Reading a minibinder against a sulfurtransferase, one substitution at a time

The target is a sulfurtransferase from a Magnetococcales bacterium.

Target sequence: MNAVTAQELKSLINQSGVVLLDVREDEEVQKRPFEGVNLIHIPMQQVPANLKLLEDYKQIVVACVVGGRSAHVCEFLNTQGFDNVSNLIGGITAWEEQ

Starting binder sequence: NNEEEKEYKYTKKEAKEILGFIKSLAKMIEKKIKKTKSEKKKLKYYQELFEVYSRFLPPLDGGGEGIEAKELMKELEEDRENVKKEIKKIQ

Co-folded model of the target and the binder:
Amino acid sequence: MNAVTAQELKSLINQSGVVLLDVREDEEVQKRPFEGVNLIHIPMQQVPANLKLLEDYKQIVVACVVGGRSAHVCEFLNTQGFDNVSNLIGGITAWEEQ
Amino acid sequence: NNEEEKEYKYTKKEAKEILGFIKSLAKMIEKKIKKTKSEKKKLKYYQELFEVYSRFLPPLDGGGEGIEAKELMKELEEDRENVKKEIKKIQ
Repeated sequence: MNAVTAQELKSLINQSGVVLLDVREDEEVQKRPFEGVNLIHIPMQQVPANLKLLEDYKQIVVACVVGGRSAHVCEFLNTQGFDNVSNLIGGITAWEEQ
Repeated sequence: NNEEEKEYKYTKKEAKEILGFIKSLAKMIEKKIKKTKSEKKKLKYYQELFEVYSRFLPPLDGGGEGIEAKELMKELEEDRENVKKEIKKIQ
């Protein structure tokens, strides 16, 4: 499974075709939003039913609070044929270091 | 002391969310099993279900929340063994 740090994501997120997939619940996103990133929000339980929304990106970085939930989503997406999926190490917690 | 191998800790909420996700994936495959009449496809779906229970389980090593996570892991391990038995019936 591929992974990126928050520093690496900072360099990647402005590139064409790169998106952050936030798999947290609605309340978590409202409380601690990712700022300044190209984002799609799909709560983890809804990802299997919404794969079509993910088909057009060059790279998908998956994030949650600390990286646990997003790691499982990355593994699932790999089994569904998504080759350009990376887990955000440390999730929004690491991202908020700014 | 136990080994200090783990640096990753799930909260109780996260463990439940991850295990719920695993159960959701399993239910999708179980629907396919119920719909198929082909023994060959049914075997393939049971093997996929076994993979879900085997590959997606989180490392739930934790201090204070170990009992609840331990019980949830036990349930999934039992489900995995039941799937293994179904595979043997077909093979």

All structures and outcomes here are computed, not measured, so real binding could differ from what is described.

Trial 1 begins from the starting design. What do Y10F, in a loop, and E17Y, G20N and F21N, all in the first helix, do together?

Prediction: predicted affinity is lower, and the starting design remains the best design so far. There, the binder's Glu17 forms a salt bridge with the target's Arg69, and its Phe21 packs against the target's Met44, Pro48, His72, Val73 and Phe76. Tyr10 and Gly20 make only slight contacts. The variant gets no pose the model trusts. Losing the charge at 17 and the hydrophobic ring at 21 may both hurt, but the four changes cannot be separated.

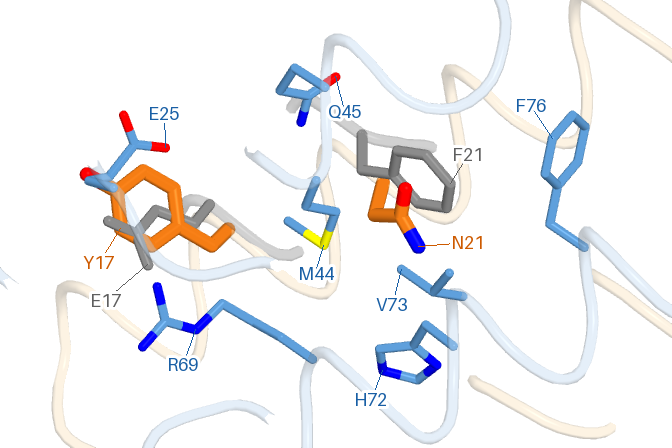
Close-up of E17Y and F21N, old side chains gray and new ones orange, with target residues including Glu25, Arg69, His72 and Phe76 in blue. Each close-up shows one of several predicted models, with close polar atoms joined by dashes; a bond that most other predictions lack is treated as absent in the text.

Trial 2 returns to the starting design. How does it respond to Y10N in the loop plus E14L, I18F and M28I along the first helix?

Prediction: a predicted loss, so nothing is carried forward. Before the change, the binder's Ile18 packs on the target's Arg69 and His72, and Met28 on Pro48, while Tyr10 and Glu14 sit at the edge of contact. No reliable placement emerges for the variant. Phe18 may be too bulky for its site, though any of the four could be responsible.

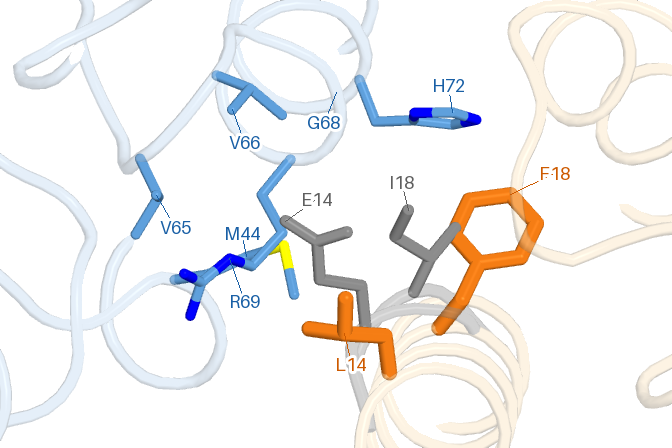
Close-up of I18F and E14L, the variant laid onto the earlier design's pose, with target residues including Met44, Val66, Arg69 and His72.

Trial 3 puts two substitutions into the same starting design: I18F and F21G, one helical turn apart. Where does predicted affinity go?

Prediction: it is lower, and the best design so far stays as it was. Glycine has no side chain to replace the binder's Phe21 against the target's Met44, Pro48, His72, Val73 and Phe76, which probably matters. Phe18 may contribute too, and the pair does not show how much. The modelled pose is not dependable enough to read new contacts.

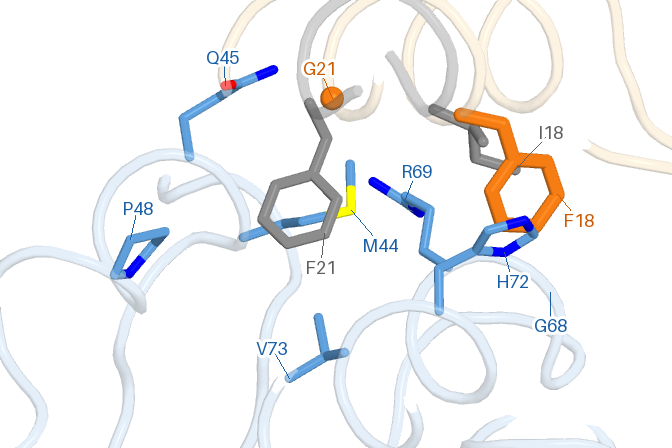
Close-up of F21G and I18F, the variant laid onto the earlier design's pose, with target residues including Met44, Pro48, His72 and Val73.

Trial 4 makes a single substitution in the first helix of the starting design, E17R. What does reversing this charge do?

Prediction: predicted affinity is lower; Glu17 is kept. In the starting design this glutamate has a salt bridge with the target's Arg69 and a backbone hydrogen bond to Gln45, despite lying near the like-charged Glu25 and Glu28. Arginine would face Arg69 with the same charge, a likely reason for the loss. The model is not confident of where the variant sits.

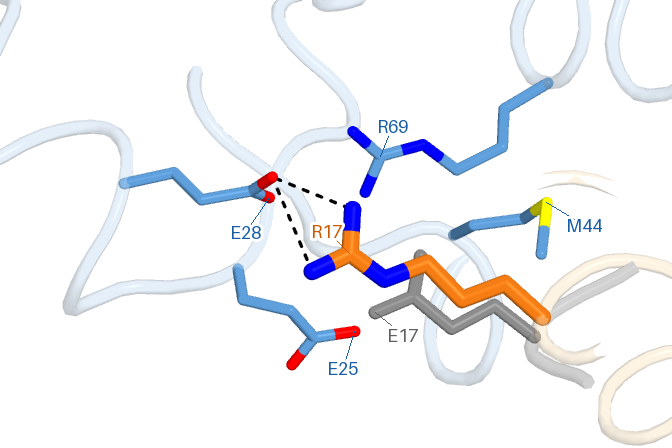
Close-up of E17R with the target's Glu25, Glu28, Met44 and Arg69.

Trial 5 moves to the second helix. In the starting design, can an aromatic residue stand in for arginine, as R55Y?

Prediction: there is a predicted loss, and Arg55 stays. Its one listed contact is a salt bridge with the target's Glu75. Tyrosine carries no positive charge to keep that pairing, which may explain the result. With no confident pose for the variant, what Tyr55 does instead is unknown.

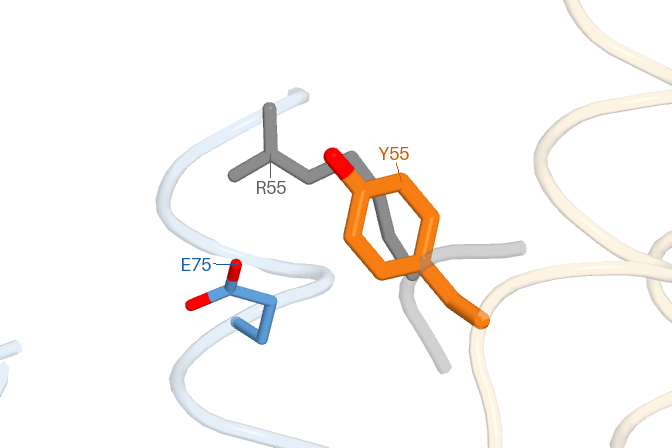
Close-up of R55Y, the variant laid onto the earlier design's pose, with the target's Glu75.

Trial 6 tests I18Y alone, in the first helix of the starting design. Does a larger, partly polar side chain suit this position?

Prediction: not by this estimate; predicted affinity is lower and Ile18 remains. The isoleucine packs on the target's Arg69 and His72. Tyrosine is bulkier and adds a hydroxyl, so size is a plausible cause, but the variant's own position is too uncertain to confirm it.

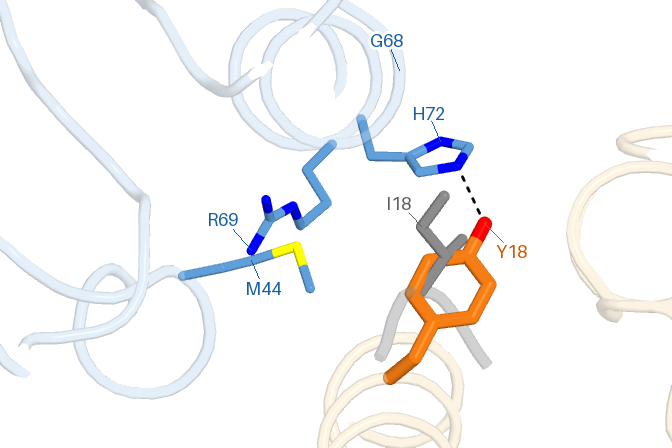
Close-up of I18Y with the target's Met44, Gly68, Arg69 and His72.

Trial 7 trims one side chain in the first helix of the starting design: L25V. What does the shorter residue do?

Prediction: predicted affinity is higher, and L25V is carried forward. Val25 still packs on the target's Pro48 and Phe76, as Leu25 did. Nearby, the binder's Ser24 gains a side-chain hydrogen bond to the backbone of Gln45 and contact with Pro48, and Met28 now reaches Phe76, though Phe56 no longer does. Perhaps the smaller side chain leaves its neighbors more room.

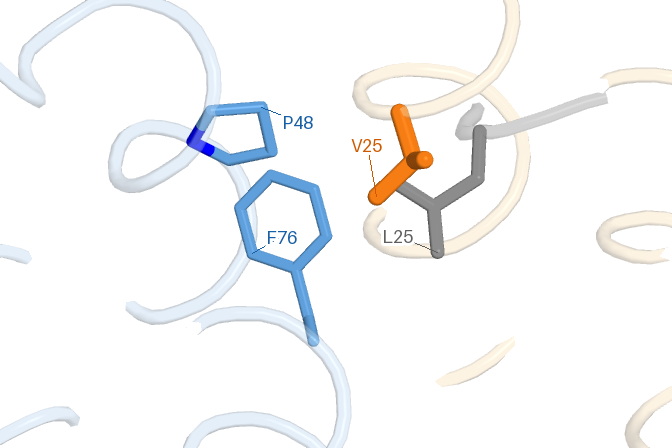
Close-up of L25V with the target's Pro48 and Phe76.

Trial 8 works on the best design so far, now carrying Val25. What follows from F21Y in the first helix, which adds just a hydroxyl to the ring?

Prediction: a large predicted loss, and Phe21 is retained. The phenylalanine packs among the target's Met44, Pro48, His72, Val73 and Phe76, most of them hydrophobic. A polar group may be poorly accommodated there. No trustworthy pose is available to show how Tyr21 is placed.

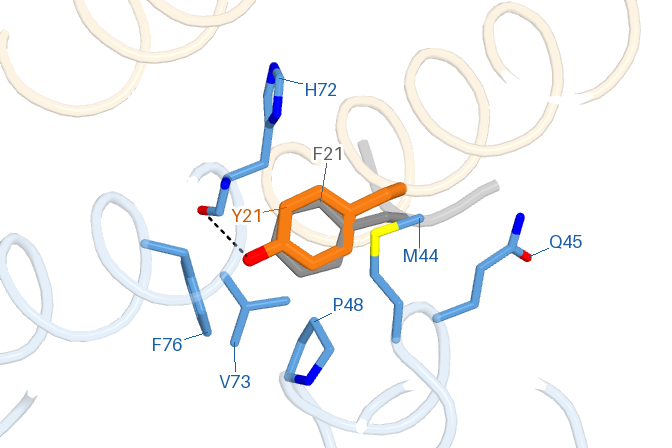
Close-up of F21Y with target residues including Met44, Pro48, His72, Val73 and Phe76.

Trial 9 combines K6I in the loop with E14D, I18A and G20A in the first helix, again on the Val25 design. What is their joint effect?

Prediction: predicted affinity is lower, and all four are dropped. The binder's Ile18 packs on the target's Met44 and His72 in this design; Glu14 and Gly20 make marginal contacts, and Lys6 has no steady one. Alanine offers less hydrophobic surface at 18, a possible cause, but the set does not isolate it. The variant's pose is uncertain.

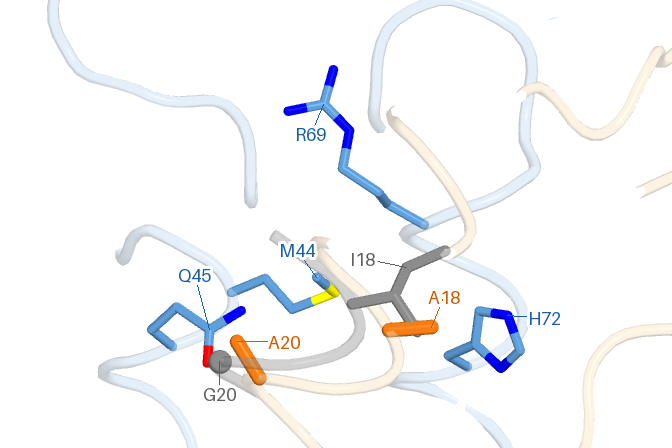
Close-up of I18A and G20A with the target's Met44, Gln45, Arg69 and His72.

Trial 10 asks about the first helix of the same best design so far: can a flexible, unringed hydrophobic residue serve at position 21, as F21M?

Prediction: the model gives a loss, so Phe21 stays. The original ring packs on the target's Met44, Pro48, His72, Val73 and Phe76. Methionine is hydrophobic but not aromatic, so the flat ring itself may matter here. Its new contacts cannot be read with confidence.

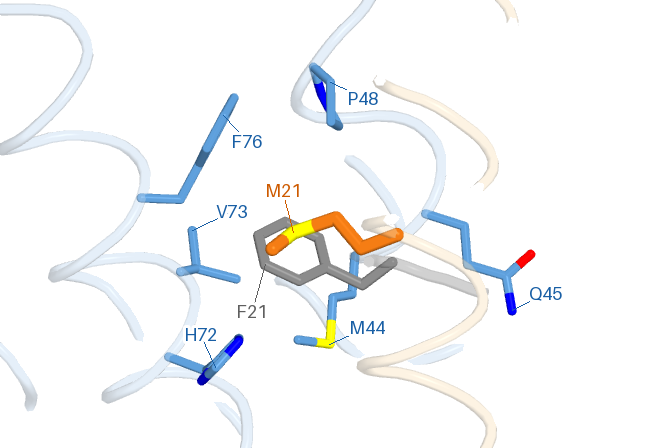
Close-up of F21M with target residues including Met44, Pro48, His72, Val73 and Phe76.

Trial 11 introduces two isoleucines into the Val25 design: E5I in the N-terminal loop and S24I in the first helix. What happens?

Prediction: a large predicted gain, and both are carried forward. Glu5 had no steady target contact, whereas Ile5 packs on the target's His72 and Glu75. Ile24 gives up Ser24's hydrogen bond to the Gln45 backbone but packs on Gln45 and Pro48. The binder's Asn1 also gains hydrogen bonds and packing with Ala3, while Tyr10 and Phe56 lose contacts with His72. Added hydrophobic surface may help; the pair leaves each share unknown.

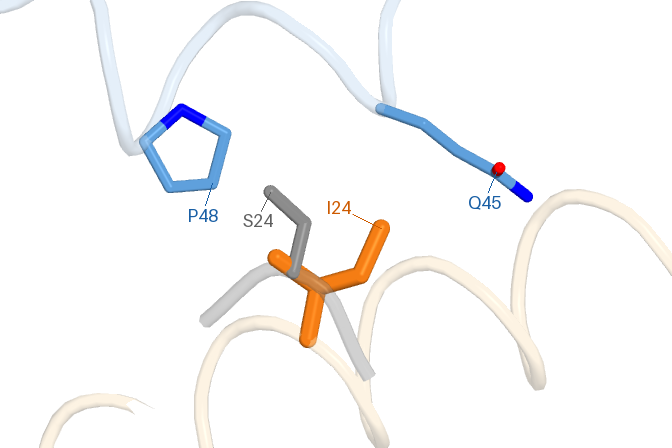
Close-up of S24I with the target's Gln45 and Pro48.

Trial 12 builds on the design with Ile5, Ile24 and Val25. What do M28F, in the first helix, and R55H, in the second, do together?

Prediction: predicted affinity is lower, and neither is kept. Met28 packs on the target's Pro48; Phe28 spreads over Pro48, Leu51, Phe76 and Gln80. Yet His55 only grazes Glu75, where Arg55 had a salt bridge. Binder residues Asn1 and Glu3 also lose backbone pairing with Ala3 and Met1. The weaker charge pairing at 55 may outweigh the new packing, though the two changes come as one.

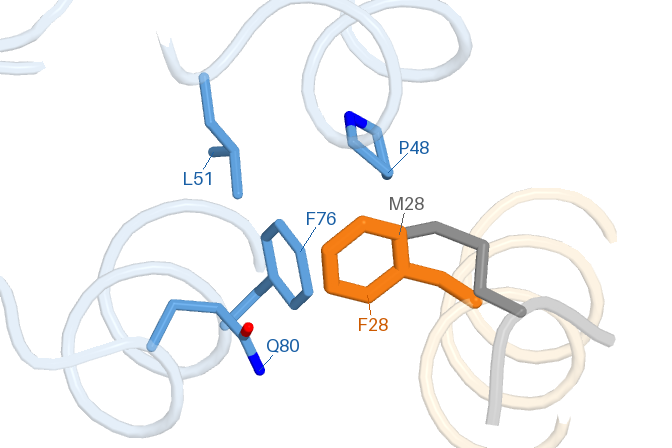
Close-up of M28F with the target's Pro48, Leu51, Phe76 and Gln80.

Trial 13 changes four positions in the best design so far: N1D, I5V and Y10F in the N-terminal loop, and F21L in the first helix. What is the result?

Prediction: a large predicted loss; the earlier residues all stay. The binder's Asn1 hydrogen-bonds with the target's Ala3 and Glu8, Ile5 packs on His72 and Glu75, Tyr10 on Gly68 and His72, and Phe21 in its usual cluster around Phe76. Asp1 would bring a negative charge near Glu8, one possible cost among four. The variant has no well-supported pose.

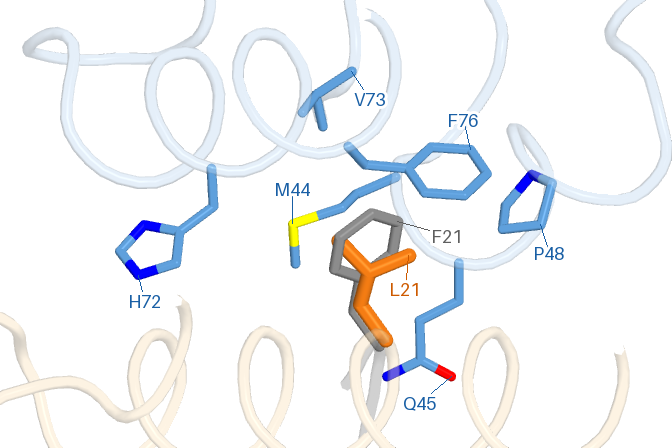
Close-up of F21L with target residues including Met44, Pro48, His72, Val73 and Phe76.

Trial 14 spreads four substitutions over the same design: Y8W in the loop, I18L and F21Q in the first helix, R55H in the second. How does it fare?

Prediction: predicted affinity is much lower, and the best design so far is unchanged. The binder's Tyr8 packs on the target's Gly67, Gly68 and Ala71 and hydrogen-bonds to Asn87; Ile18 packs on Met44, Arg69 and His72; Arg55 pairs with Glu75. Polar Gln21 is a poor match for the hydrophobic residues around Phe21, a likely contributor, but not an isolated one. Again the pose is not reliable.

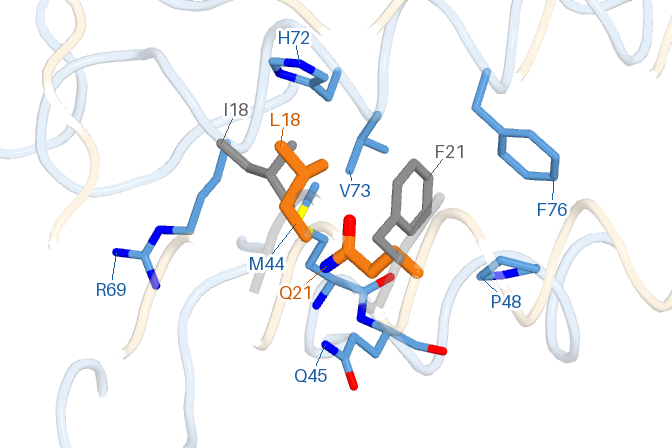
Close-up of F21Q and I18L, the variant laid onto the earlier design's pose, with target residues including Met44, Arg69, His72 and Phe76.

Trial 15 puts the largest natural side chain at position 28 of the first helix, as M28W, with no other change to the best design so far. Does size pay?

Prediction: it does not; there is a predicted loss, and Met28 stays. Trp28 packs on the target's Pro48, Leu51, Phe76 and Gln80, and its side chain hydrogen-bonds to the Pro48 backbone. Meanwhile the binder's Asn1 loses its hydrogen bonds and packing with Ala3. Bulk at 28 may disturb the fit elsewhere, but the contacts alone do not settle why the result is worse.

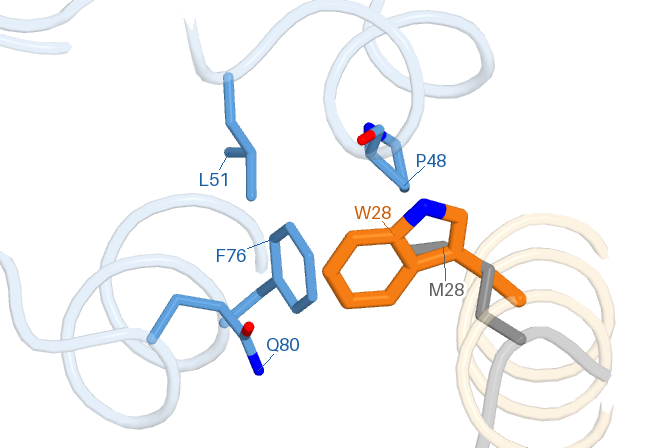
Close-up of M28W with the target's Pro48, Leu51, Phe76 and Gln80.

Trial 16 alters four positions in the best design so far: E4P in the loop, K12P and G20K in the first helix, and K70E in the third. What do they do as a set?

Prediction: predicted affinity is higher, and all four are carried forward. Directly, little changes: residues 4 and 20 still just brush the target's Met1 and Gln45, and 12 and 70 have no steady contact. Elsewhere, the binder's Lys13 gains a salt bridge with Glu28 and Phe21 a backbone hydrogen bond to Gln45, while Glu3 loses packing on Met1, Ala3 and Asn87. The benefit may be indirect; which substitution brings it is unresolved.

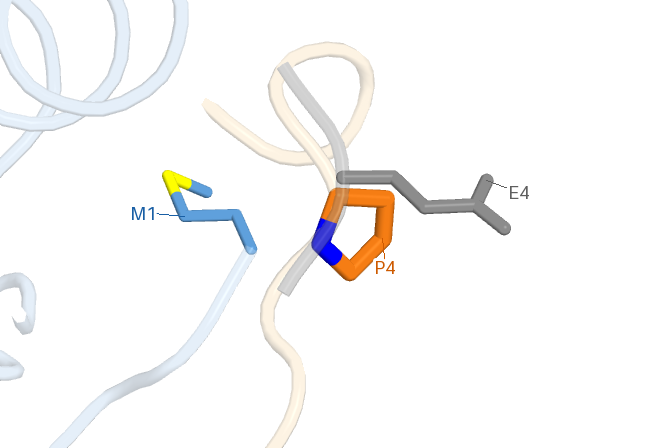
Close-up of E4P with the target's Met1.

Trial 17 takes this updated design and swaps an aromatic residue for a charged one in the second helix, F56K. What is the consequence?

Prediction: predicted affinity is lower, and Phe56 is kept. It packs on the target's Glu75 and Phe76 and makes a backbone hydrogen bond to His72; Lys56 merely skims His72. The binder's Ile5 also loses contact with Ala71 and His72, and Asn1 its backbone pairing with Ala3, although Tyr8 gains packing on Val66. Lysine probably cannot replace the ring's hydrophobic contact.

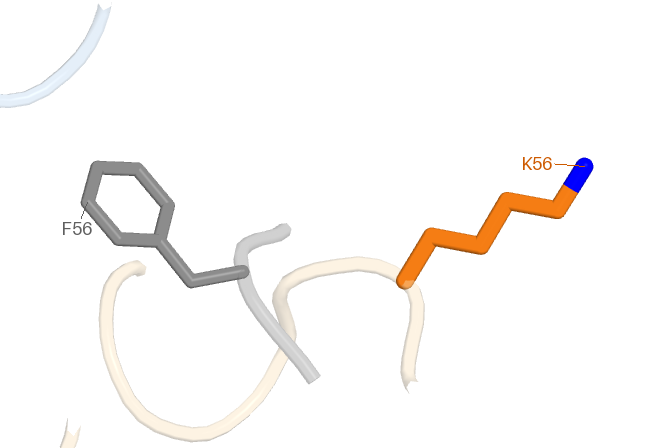
Close-up of F56K, the old binder laid onto the new pose, with no target residue close enough to be drawn.

Trial 18 tries K6P in the loop and K32R in the first helix, both on the best design so far. Do they add anything?

Prediction: a predicted loss, so neither is adopted. Neither lysine had a steady target contact. Pro6 has none either, while Arg32 gains a hydrogen bond to the target's Gln80. Against that, the binder's Asn1 loses backbone pairing with Ala3, Ile5 its packing on Ala71, and Lys13 its salt bridge with Glu28. Proline may alter the loop's shape, but the pair does not isolate this.

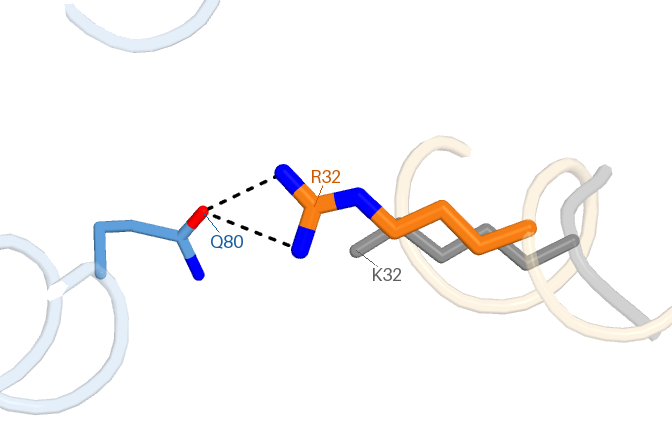
Close-up of K32R with the target's Gln80.

Trial 19 shortens the side chain at position 28 in the first helix, as M28V, in the best design so far. What does the model expect?

Prediction: predicted affinity is lower, and Met28 is retained. Methionine packs on the target's Pro48 and Phe76; valine barely reaches Pro48. Phe21 gains packing on Gln45, but the binder's Asn1, Ile5 and Lys13 lose contacts with Ala3, Ala71 and Glu28. Valine is probably too short here.

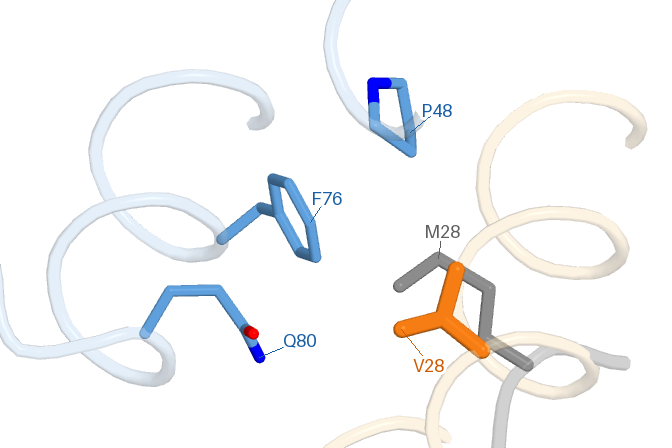
Close-up of M28V with the target's Pro48, Phe76 and Gln80.

The overall best is therefore the design from trial 16, which combines L25V, E5I, S24I, E4P, K12P, G20K and K70E. Its predicted affinity is much higher than the starting design's.

Final binder sequence: NNEPIKEYKYTPKEAKEILKFIKIVAKMIEKKIKKTKSEKKKLKYYQELFEVYSRFLPPLDGGGEGIEAEELMKELEEDRENVKKEIKKIQ

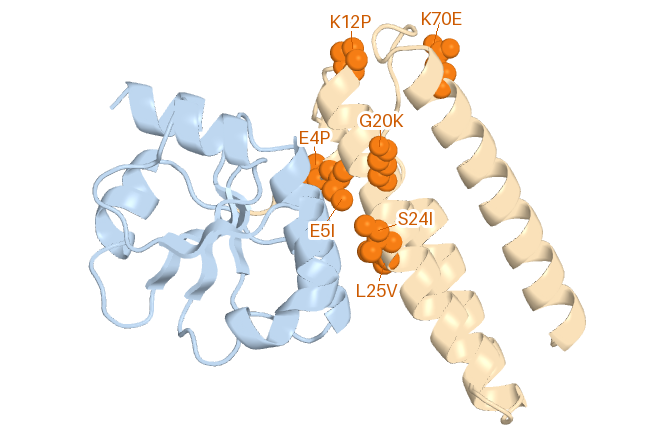
The whole final complex, target pale blue and binder pale orange, with the side chains that differ from the start shown as orange spheres.

What does this target want from a binder? The predictions favor a hydrophobic first helix centered on Phe21, set against Met44, Pro48, His72, Val73 and Phe76. Tyrosine and methionine each lose there alone, and asparagine, glycine, leucine and glutamine lose in combinations. Ile18 is favored beside it: tyrosine loses alone, while phenylalanine, alanine and leucine appear only in losing sets. Position 25 prefers valine to leucine, and position 28 prefers methionine, with valine too short and tryptophan no improvement despite its extra contacts.

Charge should be matched. Glu17 suits Arg69, and Arg55 suits Glu75; arginine at 17 and tyrosine at 55 each lose alone. Phe56 should stay aromatic rather than become lysine. Isoleucines at 5 and 24 are favored as a pair, and the changes at 4, 12, 20 and 70 as a set, without individual credit.

The N-terminal loop deserves care, since its contacts with Met1 and Ala3 weaken in several losing variants. Tyr8 and Tyr10 make useful-looking contacts, but were changed only alongside other residues, so their own importance is untested. Above all, avoid polar groups at 21, reversed charge at 17, and the assumption that more contacts at one position mean stronger predicted binding overall.